The starting design was an antibody Fv modelled against a bacterial YjbQ family protein. All structures and binding outcomes described here come from computational prediction, not from measurement.

Target sequence: MTILESFNVKTRAKDEWVAVTREVESIVSRSGVREGICVVFVPHTTAAVTINENADPDVPRDVLFALDSISPDRREFRHGEGNSAAHTKTALVGPSLTVIVTGGRLLLGTWQGIWFNEYDGPRTRHVHVRVLGE

Starting design: VH: EVQLVESGGGLVKPGGSLKLSCAASGFTLKKFAMSWVRQTPEKRLEWVAMIMIGGDMEYYPDSVKGRFTISRDNAKNTLYLQMSSLRSEDTAMYYCARVRKKKGFDYWGQGTLVTVSA VL: DIQMTQSPASQSASLGESVTITCLASQTVFSDLAWYQQKPGKSPQLLIYAASKLADGVPSRFSGSGSGTKFSFKISSLQAEDFVSYYCQQQAYLPLTFGGGTKLEIK

Co-folded model of the target and the binder:
Amino acid sequence: MTILESFNVKTRAKDEWVAVTREVESIVSRSGVREGICVVFVPHTTAAVTINENADPDVPRDVLFALDSISPDRREFRHGEGNSAAHTKTALVGPSLTVIVTGGRLLLGTWQGIWFNEYDGPRTRHVHVRVLGE
Amino acid sequence: EVQLVESGGGLVKPGGSLKLSCAASGFTLKKFAMSWVRQTPEKRLEWVAMIMIGGDMEYYPDSVKGRFTISRDNAKNTLYLQMSSLRSEDTAMYYCARVRKKKGFDYWGQGTLVTVSA
Amino acid sequence: DIQMTQSPASQSASLGESVTITCLASQTVFSDLAWYQQKPGKSPQLLIYAASKLADGVPSRFSGSGSGTKFSFKISSLQAEDFVSYYCQQQAYLPLTFGGGTKLEIK
């Protein structure tokens, strides 16, 4: 079995993580897939997706702070839009996740959530989810 | 000072419903994952619900899934457990607890008793 | 689901002695294990988190060790207030599960 669904994320800040675990779990549930894989894909060059802690809001805050230290704006950048720091953060994090589906659910540790990463917001962004059954 | 105070317990017949409340003070509820844990008359501790900070994702064990709903009202700093289709095996002391990934359940309320009896 | 097998279910000991309580997980929980104390008529209280780290204000006579599937909780130099119940809890995977408890009784 295979299902492709999509949803939008409305972001409200330049740098922001938005929890999307509920949306992805809902798609897995509607797919009827019990055993398989789930691919989460962000079709953007200045936004990404990651799995990280879902129990302490300081974790997203601290990761965003650390990414700004790694990838600040630099006057040497030549990209006309002036957002190369966001492109770099996206390249470092990556645009997709693969998550195991078992028992009809995502196989996540207790403290893992799926986070949409905005690096050049605010914007309305898109996420694609493909669920592949065994 | 962190405090959690449960209320709403009582005697209910099988098939009935109750809504438990947990008033939080000394911290901002929306900044923490929160959980309900029950203790049976046999003194077993059973986890029954958890709500995460990201998008308020809710989790339940199979024994209560579909019958119990955890929720919170961040404006009132209050956690809830809506219980329905109650069974005699749901008889327990119900505690709310604050959840910390690296520090376990670091604060618990004093509990509210739910008795399900014909 | 991860089953937590806690032993012993009860233990008698004298003041000043040491006791060890164990929890066995049916699959690895890494170091994501907590220990709780519960006095009669009271709610559980966190003693140890991350298998071995003492919660704030917990006396140093309490200790925890282990990782993976085998965990130990030790009380050195037992005091009168320690003769109560103790529970382990794994937090690695949902559903969260507790051990069956250990009641510590004075000889």
């Amino acid at each position: 079995m295979t299902i492709l669904e999509s949803f939008n994320v409305k972001t409200r800040a330049k740098d922001e993580w938005v929890a999307v675990t509920r949306e992805v779990e809902s798609i897995v549930s509607r797919s009827g897939v019990r055993e398989g894989i789930c691919v989460v894909f962000v079709p953007h060059t200045t936004a990404a997706v990651t799995i990280n802690e879902n129990a302490d809001p300081d974790v997203p805050r601290d990761v965003l702070f650390a990414l700004d230290s790694i990838s600040p704006d630099r006057r040497e950048f030549r990209h006309g839009e002036g957002n190369s720091a966001a492109h770099t953060k996206t390249a470092l994090v990556g645009p997709s996740l693969t998550v195991i589906v078992t028992g009809g659910r995502l196989l996540l540790g207790t403290w893992q959530g799926i986070w949409f990463n905005e690096y050049d917001g605010p914007r309305t962004r898109h996420v694609h989810v493909r669920v592949l059954g065994e | 000072e962190v405090q959690l105070v449960e209320s709403g317990g009582g005697l209910v017949k099988p098939g009935g419903s109750l809504k438990l409340s947990c008033a939080a003070s000394g911290f901002t509820l929306k900044k923490f994952a929160m959980s309900w844990v029950r203790q049976t008359p046999e003194k077993r501790l059973e986890w029954v619900a958890m709500i995460m900070i990201g998008g308020d994702m809710e989790y339940y064990p199979d024994s209560v899934k579909g019958r119990f709903t955890i929720s919170r009202d961040n404006a009132k700093n209050t956690l809830y457990l809506q219980m329905s289709s109650l069974r005699s095996e749901d008889t327990a002391m119900y505690y709310c607890a604050r959840v910390r990934k690296k520090k376990g359940f670091d604060y618990w309320g004093q509990g509210t008793l739910v008795t399900v009896s014909a | 689901d991860i089953q937590m097998t806690q032993s012993p279910a009860s233990q008698s000991a004298s003041l000043g002695e040491s006791v060890t309580i164990t929890c066995l997980a049916s699959q690895t929980v890494f170091s994501d294990l907590a220990w709780y104390q519960q006095k009669p008529g009271k709610s559980p209280q966190l003693l140890i988190y991350a298998a071995s780290k003492l919660a704030d204000g917990v006396p140093s006579r309490f200790s925890g060790s282990g990782s993976g599937t085998k965990f130990s909780f030790k009380i050195s130099s037992l005091q009168a207030e320690d003769f109560v119940s103790y529970y382990c809890q794994q937090q690695a995977y949902l559903p969260l599960t507790f051990g069956g408890g250990t009641k510590l009784e004075i000889k």

Residues are numbered sequentially along each chain, not by an antibody scheme. Binder residues are marked heavy or light, and all others belong to the target.

The Fv sat mainly over two target loops, N54 to D56 and L107 to W111. At the first, heavy I53 in CDR-H2 made a main-chain hydrogen bond with N54 and lay against N54, A55, P57 and W115, while heavy K31 and heavy A33 in CDR-H1 met P57 and A55, respectively. Further along CDR-H2, the backbone of heavy G55 and heavy D56 hydrogen-bonded to R22 on a target helix. At the second loop, W111 was surrounded by heavy M50, M52, V99 and K101, together with light Q91. The CDR-L3 backbone, from light Q91 to light L94, hydrogen-bonded to T110. Each subsequent design was built from the current lead, initially this Fv, and compared with it.

Heavy I53T, in CDR-H2, improved predicted binding. Threonine gave up the isoleucine's packing against N54 and W115 but kept the main-chain bond to N54 and the contact with A55 and P57. Its hydroxyl added hydrogen bonds to the backbone of N54 and D56. A small polar side chain probably suits this site because it can pair with the loop's exposed peptide groups, which a hydrocarbon cannot do. This design became the current lead.

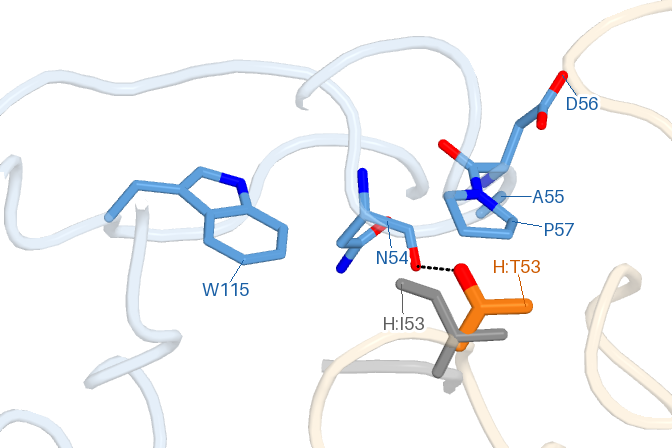
Heavy I53T, with the old side chain in gray, the new one in orange, and target residues N54, A55, D56, P57 and W115 in blue. In every panel, a dashed line is a polar contact in that particular model; the text follows the consensus of the predictions, so the two can differ.

At the same position, heavy T53L ranked far lower. Leucine spread over N54, A55, D56, P57 and W115 but made none of the threonine's hydrogen bonds, including the one through the main chain. The salt bridge between heavy K101 and E53 also disappeared. Because isoleucine had allowed both the main-chain bond and the salt bridge, leucine's shape may have mattered as well as its lack of a hydroxyl.

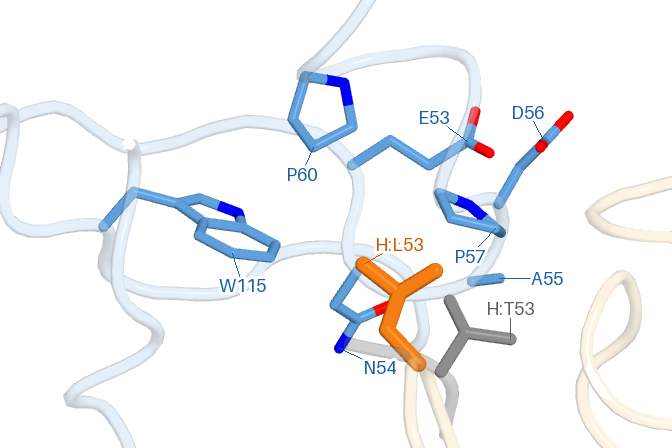
Heavy T53L beside target residues E53 to P57, P60 and W115.

The double mutation heavy T53Y/K102I reduced predicted binding. Tyrosine rested on A55, P57 and W115, again without the hydrogen bonds to N54 and D56. In CDR-H3, isoleucine only grazed W111, where the lysine had packed against it. Either loss could have contributed, and the current lead retained both of its residues.

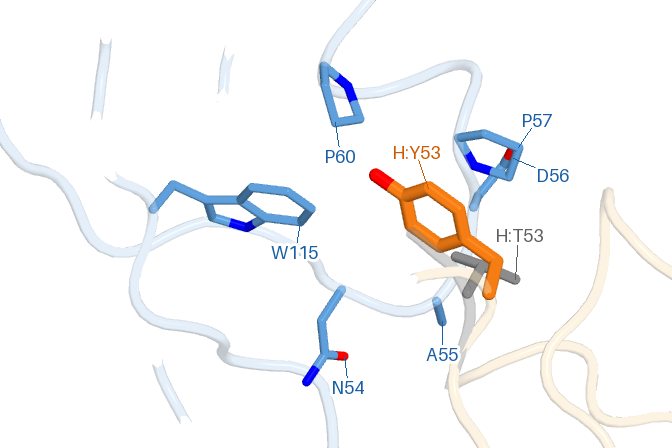
Heavy T53Y with target residues N54 to P57, P60 and W115.

Heavy K30W/light L96S, spanning CDR-H1 and CDR-L3, was predicted to be deleterious. Heavy K30 had no persistent contact with the target, and the tryptophan reached P57. The serine lost the marginal contact that light L96 had made with T110. The leucine may have helped support CDR-L3, or the tryptophan may have fitted poorly, but the two effects were not separated.

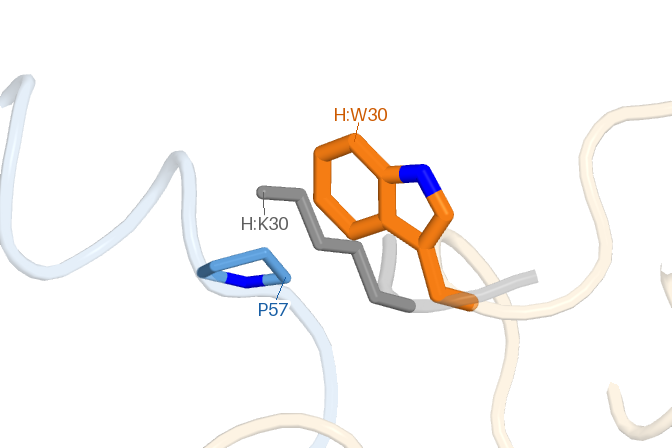
Heavy K30W and target residue P57.

With heavy M52S/light L96V, predicted affinity was much lower. In the current lead, heavy M52 in CDR-H2 touched both N54 and W111, spanning the two target loops. The mutant could not be placed reliably on the target, so its contacts could not be interpreted. Serine is probably too short to fill the methionine's space, although light L96 had now been replaced in two lower-ranking designs and may also have mattered.

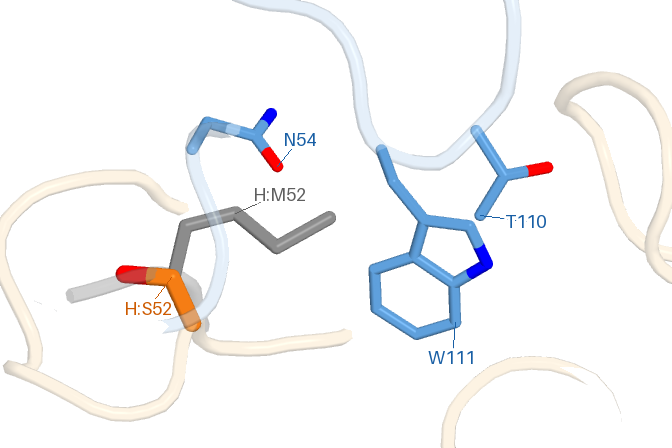
Heavy M52S with target residues N54, T110 and W111.

Heavy G55Y, in CDR-H2, ranked lower than the current lead. The glycine had only brushed A19, whereas tyrosine lay against P57, P60 and W115. Heavy M57 gained contact with A19 and N54, and light D1 formed a salt bridge with R105. However, heavy T53 lost its hydrogen bonds to N54 and D56. The large ring appeared to shift the binder, and the added contacts seemingly did not compensate for those bonds.

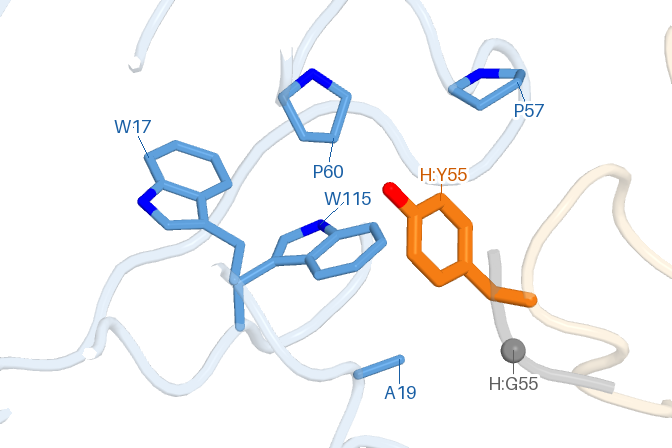
Heavy G55Y among target residues W17, A19, P57, P60 and W115.

In CDR-H3, heavy K101P was predicted to be beneficial. The lysine had packed against E53 and W111 and formed a salt bridge with E53. Proline gave up the charge pairing, stayed against both residues and additionally reached A55. An exposed salt bridge often contributes little net energy, so a compact ring that adds packing and restricts the loop's motion may have been worth more. The mutation joined heavy I53T in the current lead.

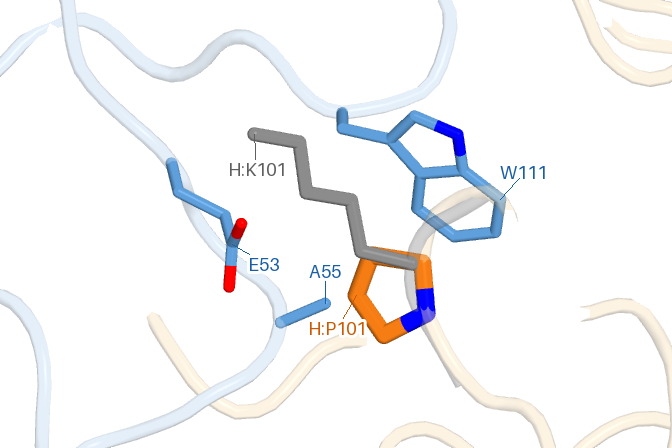
Heavy K101P with target residues E53, A55 and W111.

Light A92T left predicted binding essentially unchanged. Both alanine and threonine at this CDR-L3 position hydrogen-bonded to T110 through their backbone, and the larger side chain added no contact. An interaction made by the main chain would be expected to tolerate such a substitution. The mutation was not carried forward.

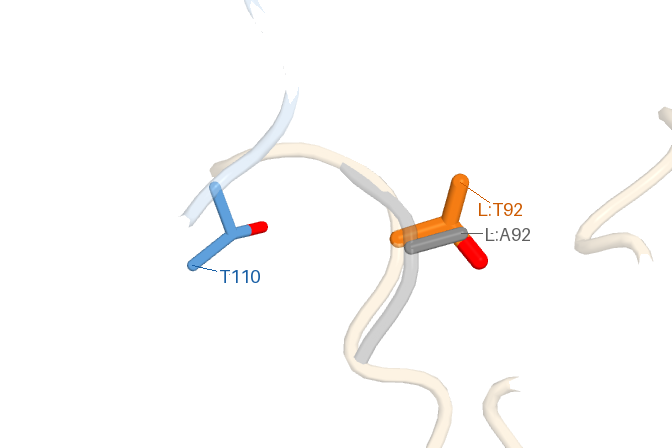
Light A92T next to target residue T110.

Heavy G54A/V99A ranked higher. In CDR-H2, heavy A54 preserved the glycine's main-chain bond with target N54, and its methyl group added packing against N54 and W115. In CDR-H3, heavy A99 kept only a trace of the valine's contact with W111, and light Q91 also ceased to pack against that residue. Filling a small gap beside W115 is the more visible explanation, but neither mutation was tested alone. Both were incorporated into the current lead.

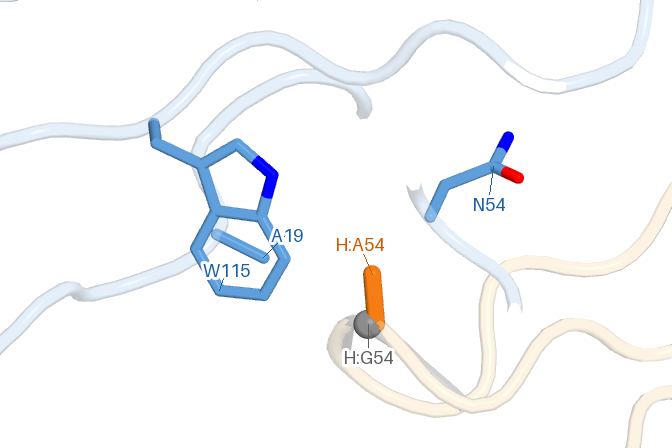
Heavy G54A with target residues A19, N54 and W115.

The CDR-H3 mutation heavy K103L was predicted to be neutral. Neither lysine nor leucine made lasting contact with the target, which probably explains why exchanging a charged side chain for a hydrophobic one mattered little. The lysine was retained.

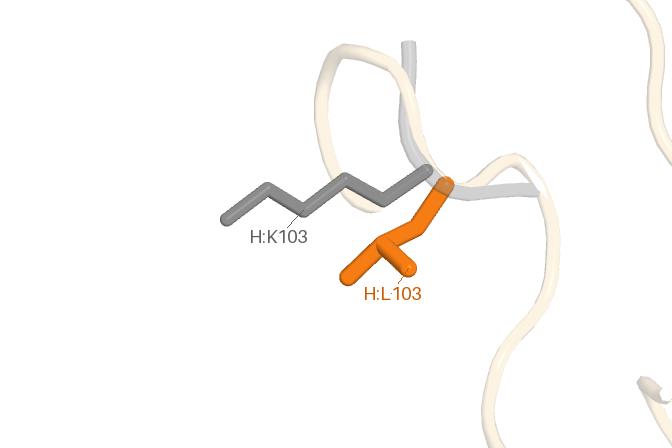
Heavy K103L, with no target residue near enough to be drawn.

Heavy E58W, in CDR-H2, sharply reduced predicted binding. The glutamate had not engaged the target consistently. Tryptophan settled against R22, and neighbouring heavy M57 picked up T21. Meanwhile, heavy T53 lost its main-chain bond with N54 and its bond to the D56 backbone, gaining one to the A55 backbone instead. As with heavy G55Y, a new aromatic contact seemed to come at the expense of the alignment between CDR-H2 and the target loop.

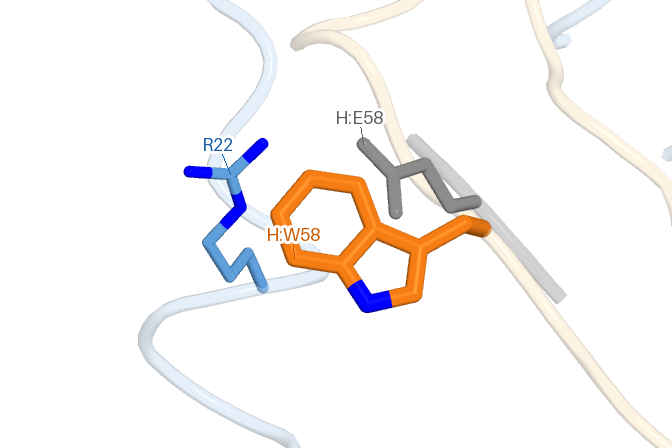
Heavy E58W and target residue R22.

Light A92G ranked about level with the current lead and was not adopted. Glycine made the same backbone hydrogen bonds to T110 as alanine. Together with the threonine result, this suggested that the position contributed through its main chain, with little preference among the small residues tried.

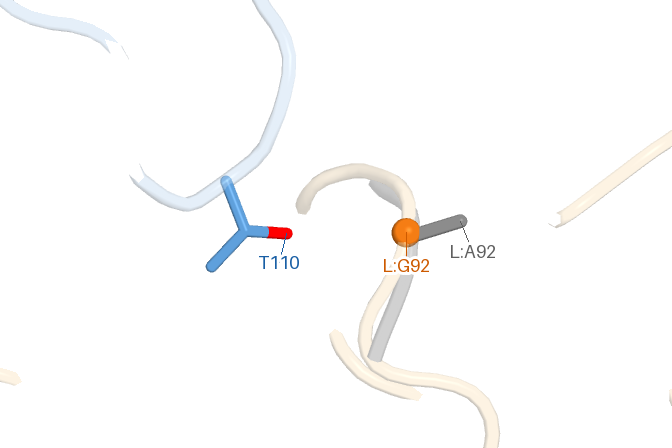
Light A92G next to target residue T110.

For heavy A99F, in CDR-H3, predicted affinity was far lower. Alanine had scarcely reached W111, while phenylalanine contacted both T110 and W111. The contacts alone did not explain the drop. Since valine and alanine had both been accommodated here, one possibility is that the ring crowded the target loop where it met the heavy and light chains.

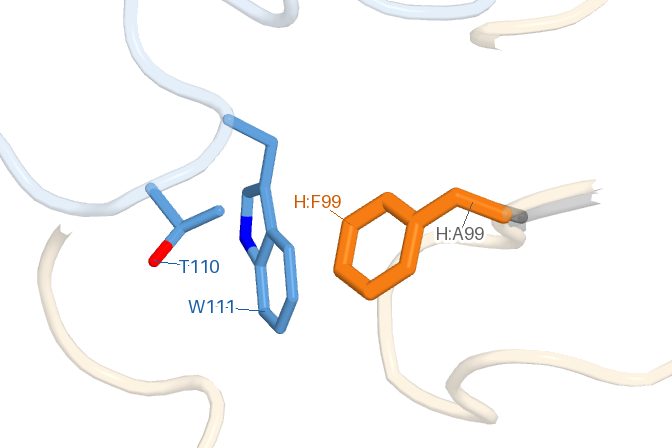
Heavy A99F with target residues T110 and W111.

Predicted binding was about the same after heavy R100K. Arginine and lysine each made only glancing contact with W111 from this CDR-H3 position. The exchange preserved the positive charge and apparently altered little at the interface, and the arginine stayed in the current lead.

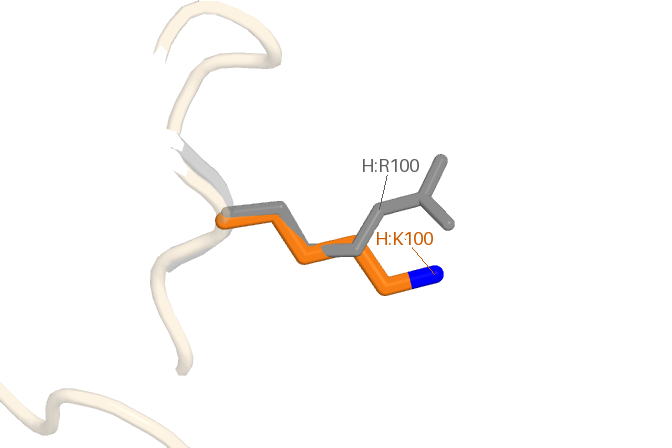
Heavy R100K, with no target residue within drawing range.

Heavy P101Q/light Q91K, which altered both CDR3 loops, was predicted to be neutral. Heavy Q101 kept the proline's contacts with E53 and W111 but not A55. Light K91 retained the backbone bond to T110 and added a backbone bond and packing with W111. Elsewhere, heavy A33 met A55, light D32 hydrogen-bonded to W111 and the light L94 backbone bonded to T110, while heavy M52 lost W111. Gains and losses may have offset one another, so neither mutation can be assumed neutral alone. The pair was not kept.

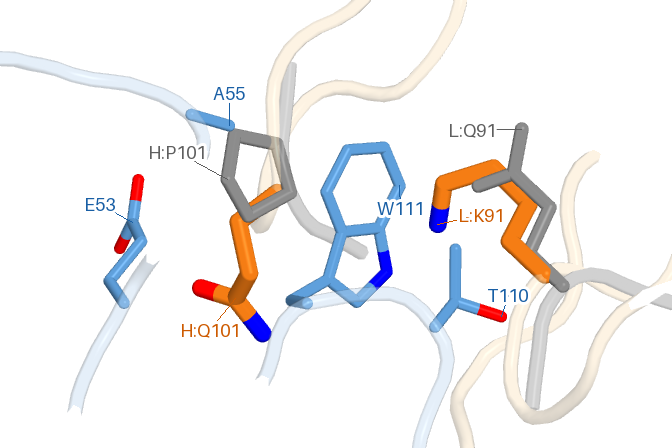
Heavy P101Q/light Q91K with target residues E53, A55, T110 and W111.

The best design overall was heavy I53T/G54A/V99A/K101P with the original light chain. It ranked far higher than the starting design, and its interface was predicted with confidence.

Final design: VH: EVQLVESGGGLVKPGGSLKLSCAASGFTLKKFAMSWVRQTPEKRLEWVAMIMTAGDMEYYPDSVKGRFTISRDNAKNTLYLQMSSLRSEDTAMYYCARARPKKGFDYWGQGTLVTVSA VL: DIQMTQSPASQSASLGESVTITCLASQTVFSDLAWYQQKPGKSPQLLIYAASKLADGVPSRFSGSGSGTKFSFKISSLQAEDFVSYYCQQQAYLPLTFGGGTKLEIK

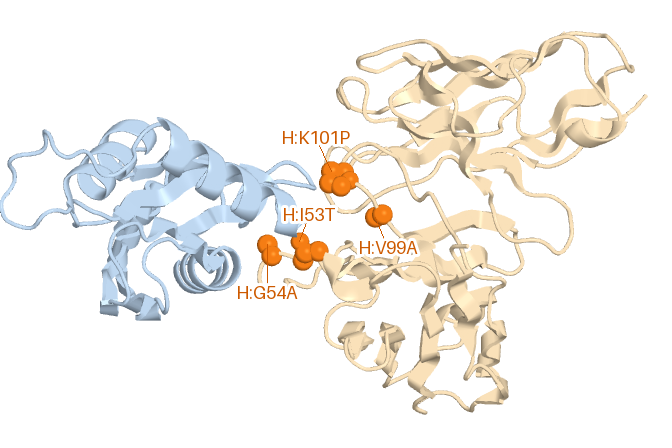
The whole final complex, with the target in pale blue, the binder in pale orange and the side chains that differ from the start as orange spheres.

Taken together, the predictions favored a binder that fits closely against the two target loops using compact side chains and hydrogen bonds involving the backbone. At N54 to D56, they favored threonine at heavy 53, whose hydroxyl paired with the target main chain, over isoleucine, leucine or tyrosine. Alanine at heavy 54, beside W115, was favored in combination with alanine at heavy 99, beside W111. At heavy 101, proline against E53, A55 and W111 was preferred to a lysine salt bridge. The rest of the modelled interface rested on heavy M52 spanning the loops, heavy K31 against P57, heavy K102 against W111, heavy G55 to M57 at R22, and the CDR-L3 backbone at T110, with the aromatic light Y93 covering L107 to G109. Light 92, heavy 100 and heavy 103 tolerated the substitutions tried without predicted gain.

The predictions disfavored aromatic bulk at heavy 55, 58 and 99, and changes that disturbed the hydrogen bonds of heavy T53. They also suggested caution in shortening heavy M52 or light L96, although those changes appeared only in double mutants. Against this target, larger side chains often added contacts while lowering predicted affinity, and preserving the hydrogen bonds to the N54 loop was the better guide.